Scientist: How does a binder grip a stretch of beta strands where serines, threonines and charged side chains lie among hydrophobic ones? That is the problem at this site on a Treponema 3-hydroxymyristoyl/3-hydroxydecanoyl-(acyl carrier protein) dehydratase.

The target sequence is: MIHGIGEEEVIEKSESSVSLRVKIPAESDYFDGHFPAFKLLPAVAQIDLLAHYAQKYFGLPLSTPSIKRFKFSGKILPDTVVIFSIHYDKEKGRVTFEVTDASDGKSYSSGGYSV

The starting nanobody is: QVQLVESGGGLVQPGRSLRLSCAASGYTGNFVRVAWYRQAPGKQRELVASIFIDGSANYADSVKGRFTISRDNGKNTVYLQMNSLKPEDTAVYYCNVANTDYWGQGTQVTVSS

Backbone model:
């Protein structure tokens, strides 16, 4: 468990890719901060979760300082269920990811970084 | 609003080929993972093939060597080339993005003599 996020559900896994179903509970401390009336999952929290899953599923270090193309397409509200789709290209040393709404397919964020 | 549009289905004789297309309108993501599923009457929906953003692909055993999934990185479009079709390939074919619970109407493939 990380910041009150429960165990993720592995939907699909291969040597280089993983799809994870994740509920973002309203009780998560990722929502603590300066905006009590307008809670949303911050970009830094999404990057933090990404780094955690990349370490867990691909053995990569907990580091994301080189996120090059982080696209933020929507706000993730409390209690939203999302899919983390993560691909690790071992030959190029790159991680590509996308966070989508589990029910309607809306893209919330996407991007990539080098490891 | 995201809409998934499957096309290219039809009625064909055994041994023939079809090419399915999947286009997503309103989708602003990267298509890190896209897949084709199929559902025959009275059966559960099953994975046929998946493709990741780098072009790597996986196939159900029942279609290996006959079906090829591919993607056009510039058009947010994914294809399923279906060769050597058999009656057991008869189903409604659906595409799916990012393993979500969102499904379009699909496209019917019927393989019959």
């Amino acid at each position: 468990m990380i910041h009150g996020i429960g165990e993720e559900e592995v939907i699909e896994k291969s040597e280089s890719s993983v799809s994870l179903r994740v509920k973002i509970p309203a009780e998560s401390d990722y929502f603590d901060g300066h905006f009590p009336a307008f809670k949303l999952l911050p970009a830094v929290a999404q990057i933090d979760l990404l780094a955690h899953y990349a370490q867990k599923y691909f053995g990569l270090p907990l580091s994301t300082p080189s996120i090059k193309r982080f696209k933020f397409s929507g706000k993730i509200l409390p209690d939203t269920v999302v899919i983390f789709s993560i691909h690790y290209d071992k030959e190029k040393g790159r991680v590509t990811f996308e966070v989508t709404d589990a029910s309607d397919g809306k893209s919330y964020s996407s991007g990539g970084y080098s490891v | 609003q995201v809409q998934l549009v499957e096309s290219g289905g039809g009625l064909v004789q055994p041994g023939r080929s079809l090419r399915l297309s999947c286009a997503a309108s309103g989708y602003t993501g990267n298509f890190v993972r896209v897949a084709w599923y199929r559902q025959a009457p009275g059966k559960q929906r099953e994975l046929v093939a998946s493709i990741f953003i780098d072009g790597s692909a996986n196939y159900a055993d029942s279609v290996k060597g006959r079906f090829t999934i591919s993607r056009d990185n510039g058009k947010n479009t994914v294809y399923l080339q279906m060769n050597s079709l058999k009656p057991e390939d008869t189903a409604v074919y659906y595409c799916n993005v990012a393993n979500t619970d969102y499904w379009g109407q699909g496209t019917q493939v019927t393989v019959s003599s």

Colleague: It has to cover the surface while giving partners to the polar groups it buries. All the structures and binding outcomes here are computed, not measured. Numbering runs sequentially along each chain, without an antibody scheme.

At the start, CDR1 lies across target E98, CDR2 meets target H87 and T96, and CDR3 reaches from target I11 to the loop around A102. Both chains have a T100, so I will say which is which.

Scientist: How would you categorise N30E with Y102W: affinity-enhancing, reducing or neutral?

Colleague: Affinity-reducing, by prediction. Binder E30 keeps the backbone hydrogen bond to target E98 and adds contact with target S110, while W102 rests on target D104 as the tyrosine does. A new negative charge near E98 may be unfavorable, but the two substitutions cannot be judged separately. The starting design stays.

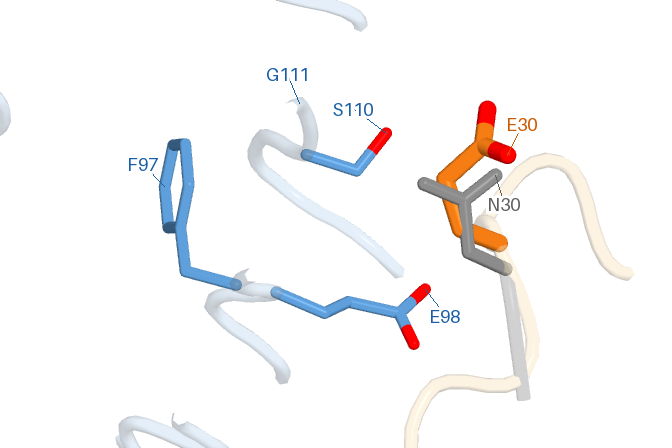
N30E is shown with the old side chain gray, the new one orange, and target F97, E98, S110 and G111 blue. In every panel, a dashed line is a polar contact in that particular model; the text counts only contacts that most of the models share.

Scientist: With D54R and T100L in the binder, would the complex be more or less stable?

Colleague: Far less stable, as modelled. Binder D54 hydrogen-bonds to target H87, and binder T100 sits against target A102 and G105. The mutant cannot be placed reliably, so there are no new contacts to compare, and this pair alone cannot show which substitution matters.

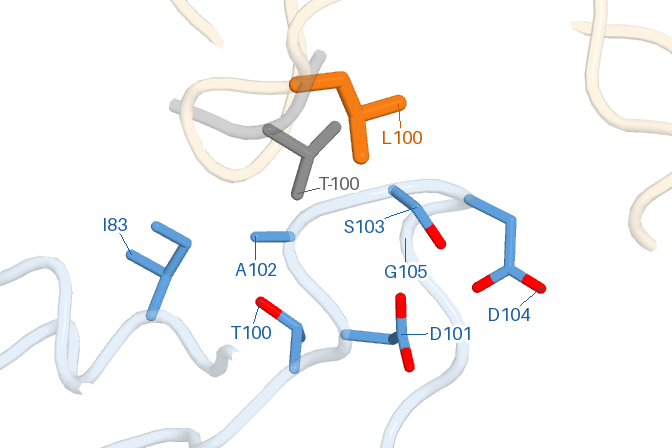
Binder T100L is shown with target I83 and the stretch from T100 to G105.

Scientist: Does F31G leave binding better or worse?

Colleague: Better, the prediction says. Either residue makes a backbone hydrogen bond to target E98, and binder Y27 loses its contact with target T100, so the contacts do not explain the gain. Glycine may let the loop adopt an easier backbone shape. F31G is carried forward in the best design so far.

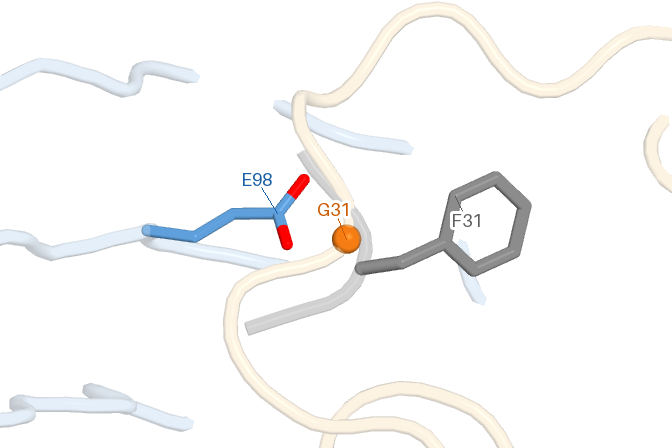
F31G is shown beside target E98.

Scientist: Would adding T100L alone make a stronger or weaker binder?

Colleague: A much weaker one is predicted. The binder's threonine fits against target A102 and G105, whereas the leucine mutant has no dependable binding arrangement. Leucine may be too bulky there, or the hydroxyl may matter. This substitution could be enough to account for the earlier result with D54R.

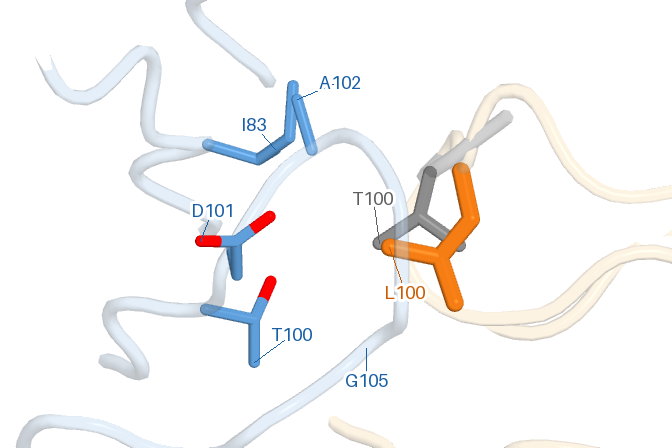
Binder T100L is shown near target I83, T100, A102 and G105.

Scientist: I need something at least as good as the best design so far. Does A98R clear that bar?

Colleague: No, it is predicted to fall far short. Binder A98 touches target T100, and with arginine the placement of the nanobody becomes uncertain. Target E98 is nearby and oppositely charged, but there may be no room for so long a side chain.

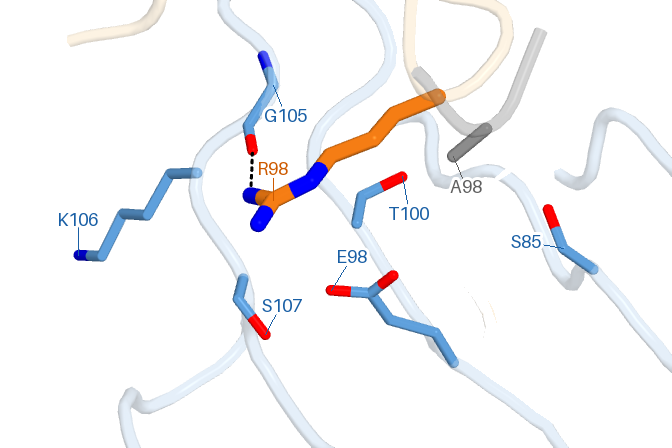
A98R is shown with target S85, E98, T100 and S107.

Scientist: Would Y27I help or hurt the interaction?

Colleague: It is expected to hurt. The tyrosine hydrogen-bonds to target E98 and lies against both E98 and S107. Isoleucine instead touches target K106 and pairs its backbone with that of target S107. Binder V2 gains contact with target G105 and binder G29 gains a backbone hydrogen bond to E98, but binder T28 loses its backbone bond to target K71. The new contacts apparently do not repay the lost ones, so Y27 stays.

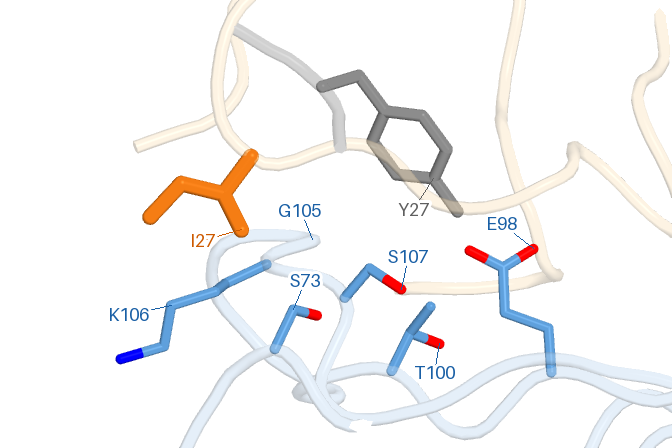
Y27I is shown with target S73, E98, K106 and S107.

Scientist: Which affinity category does G29L fall into?

Colleague: Strongly affinity-reducing, as computed. Binder G29 only grazes target E98 and S107, yet the leucine mutant has no convincing fit. A glycine with little contact can still matter, perhaps because space is tight or the loop needs its backbone freedom.

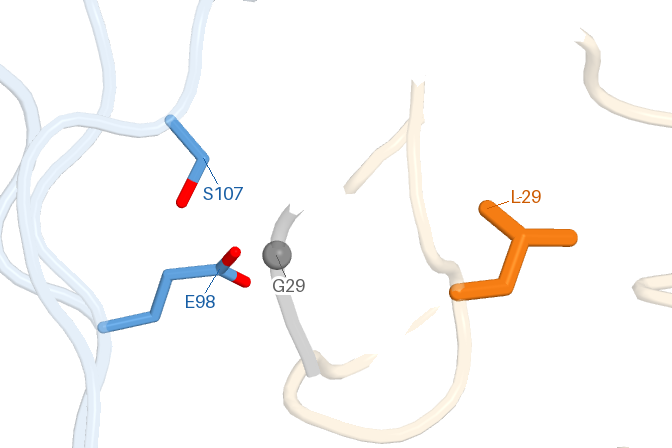
G29L is overlaid on the earlier design's pose beside target E98 and S107.

Scientist: Would I53S make the complex more or less stable?

Colleague: Much less stable, by prediction. Binder I53 leans on target T96, and with serine no reliable complex emerges. Serine is probably too small and polar to replace that hydrophobic cover.

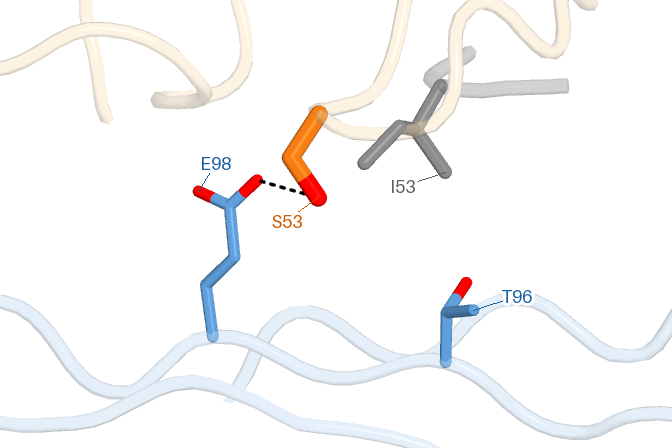
I53S is shown with target T96 and E98.

Scientist: Does the D54L mutant bind better or worse than the best design so far?

Colleague: Far worse, as modelled. Binder D54 sits close to the like charge of target D89, but it also touches target H87 and hydrogen-bonds to it. Leucine cannot make that side-chain bond, and the mutant's position is unresolved. I infer that the polar link to H87 is worth more than relief from the repulsion.

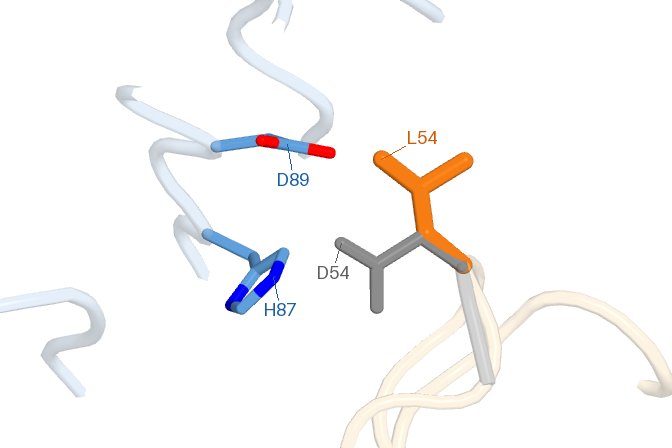
D54L is overlaid on the earlier design's pose near target H87 and D89.

Scientist: Would you call the mutant with Y27L and V32K stronger or weaker?

Colleague: Much weaker in the prediction. Binder Y27 hydrogen-bonds to target E98, while V32 nestles among target S85, T96, F97 and E98. The mutant gives no trustworthy contacts. Losing the tyrosine and crowding a charged lysine into that space could each be costly, but their effects are not separated.

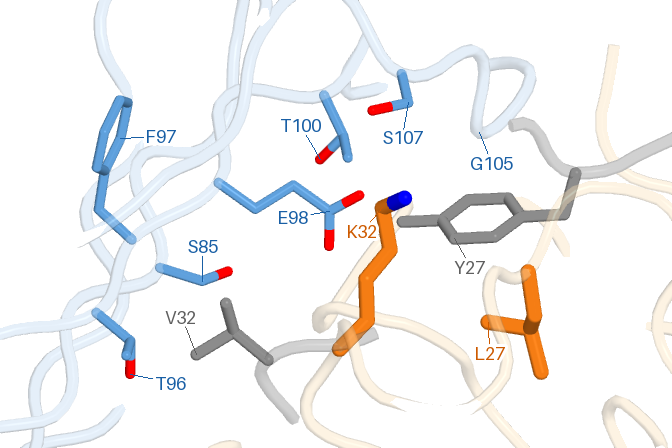
V32K and Y27L are overlaid on the earlier design's pose with target S85, T96, F97, E98 and S107.

Scientist: Does G29T at least match the best design so far?

Colleague: No, its predicted binding is far poorer. The glycine's light touch on target E98 and S107 gives way to an uncertain placement. Threonine is smaller and more polar than leucine, so the trouble may be having a side chain here at all.

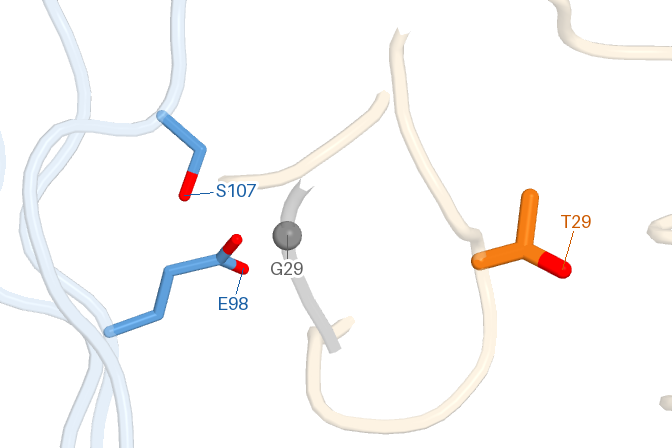
G29T is overlaid on the earlier design's pose next to target E98 and S107.

Scientist: Would N99W help or hurt the interaction with the target?

Colleague: It is predicted to hurt badly. Binder N99, in CDR3, rests against target I11 and S19 and hydrogen-bonds to target E12 and S19. With tryptophan, it is unclear how the nanobody would sit. The large ring probably cannot fit the same space or reproduce the amide's hydrogen bonds, so N99 stays.

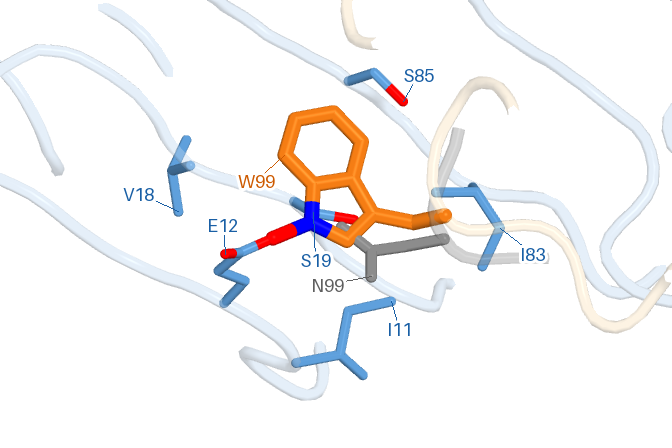
N99W is shown with target I11, E12, S19, I83 and S85.

Scientist: Is G29L together with binder T100V affinity-enhancing, reducing or neutral?

Colleague: Sharply affinity-reducing, as modelled. Binder G29 lies by target E98 and S107, and binder T100 by target A102 and G105, but the mutant has no clear seat on the target. G29L does similar damage alone, so this says little about valine.

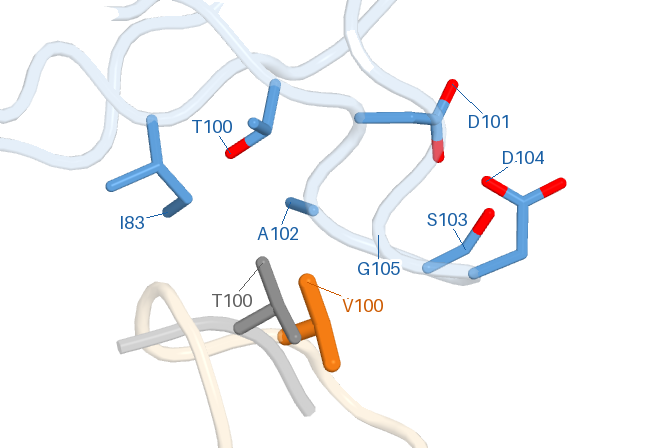
Binder T100V is shown with target I83 and residues T100 through G105.

Scientist: If V32N went in, would the complex be more or less stable?

Colleague: More stable, by prediction. Valine's side chain can only press against the target, whereas asparagine hydrogen-bonds to the hydroxyls of target S85 and T96 and to the S85 backbone. It keeps contact with target T96 and F97, along with the backbone bond to E98. Elsewhere, binder N30 shifts its backbone bond from target E98 to S110, and binder N99 loses its bond to target E12. Satisfying polar groups with a compact side chain probably explains the gain. V32N joins F31G in the best design so far.

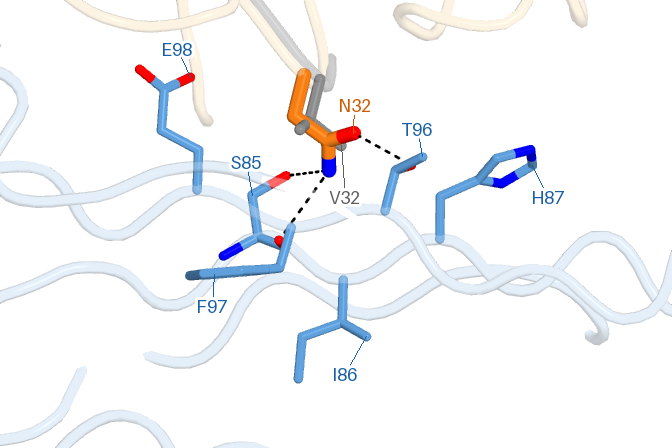
V32N is shown among target S85, H87, T96, F97 and E98.

Scientist: Tell me whether N99V leaves binding better or worse.

Colleague: Far worse, as computed. Binder N99 touches target I11 and S19 and hydrogen-bonds to S19. Valine touches I11 and E12, with no such bond. Binder Y37, A98 and Y102 gain interactions with target E12, I83 and S103 respectively, while binder N30 loses its backbone bond to target S110. The fit against S19 seems more valuable than those scattered additions.

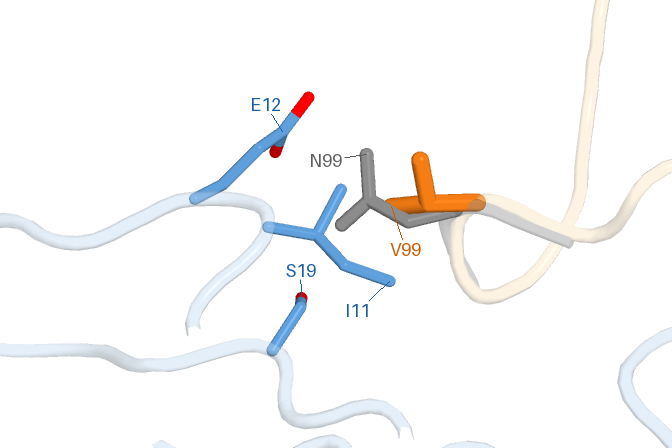
N99V is shown with target I11, E12 and S19.

Scientist: Would N32L give a stronger or weaker binder?

Colleague: Weaker, according to the prediction. Leucine spreads across target S85, I86, H87, T96 and F97 and keeps the backbone bond to E98, but gives up asparagine's bonds to S85 and T96. Binder N30 returns from target S110 to E98, binder N99 regains its bond to target E12, and binder I53 loses contact with T96. This spot appears to reward matched hydrogen bonds over broader hydrophobic contact, so N32 stays.

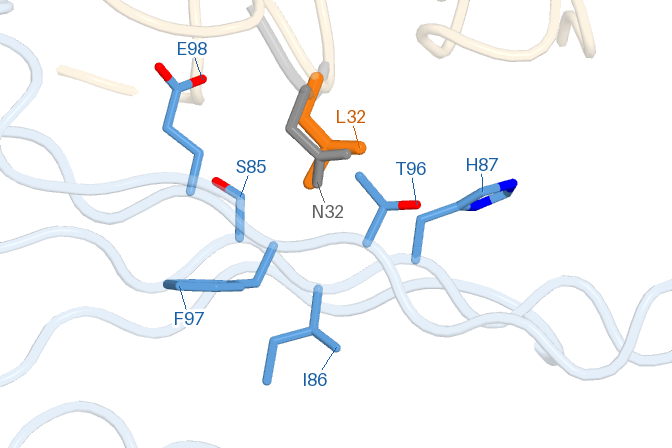
N32L is shown among target S85, I86, H87, T96 and F97.

Scientist: Is the mutant with A98N and Y102F at least as good as the best design so far?

Colleague: Yes, and it is predicted to surpass it. Where alanine just touches target T100, binder N98 hydrogen-bonds to target E98 and T100 and lies against S85 and E98. Binder F102 keeps the contact with target D104 and adds G105. Binder T100 trades target G105 for target T100, and binder N30 moves its backbone bond back from target S110 to E98. The new hydrogen bonds are a plausible cause, but neither substitution appears alone, so neither can take the credit. Both are kept.

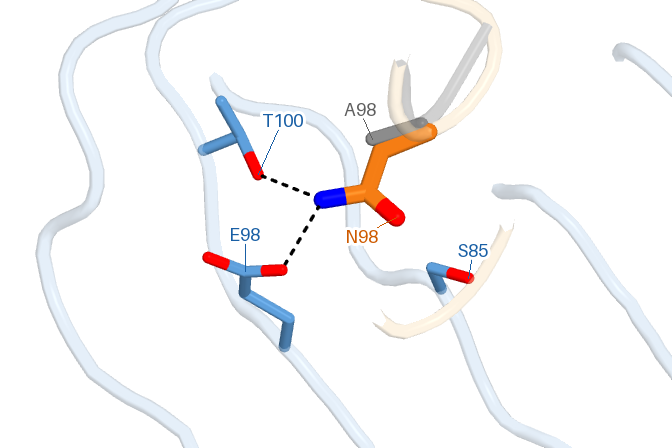
A98N is shown with target S85, E98 and T100.

Scientist: Which design is best overall?

Colleague: The one carrying F31G, V32N, A98N and Y102F. It is predicted to bind far better than the start, and its interface is modelled with confidence.

Its sequence is: QVQLVESGGGLVQPGRSLRLSCAASGYTGNGNRVAWYRQAPGKQRELVASIFIDGSANYADSVKGRFTISRDNGKNTVYLQMNSLKPEDTAVYYCNVNNTDFWGQGTQVTVSS

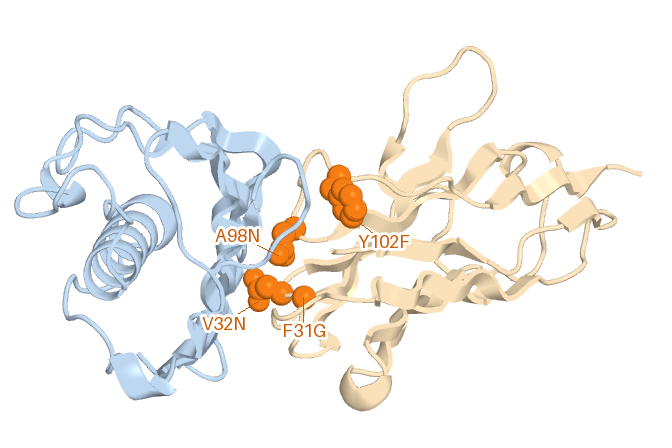
The final complex is shown with the target pale blue, the binder pale orange and the changed side chains as orange spheres.

Scientist: So what does this target want from a binder?

Colleague: The predictions favor compact hydrogen-bonding side chains over target S85, T96, E98 and T100. That means asparagine at binder position 32, and asparagine at 98 in combination with F102. They also favor glycines at 29 and 31, with Y27 and the CDR1 backbone engaging target E98.

Around that centre, binder I53 gives hydrophobic cover to target T96, while binder D54 and N99 supply polar partners for target H87 and S19. Binder R33 and D101 form salt bridges with target E12 and R21, though no substitution tests them.

The predictions argue against side chains at binder position 29, isoleucine at 27, serine at 53, arginine at 98, tryptophan at 99 and leucine at 100. They also disfavor trading the hydrogen bonds at 32, 54 or 99 for hydrophobic contact.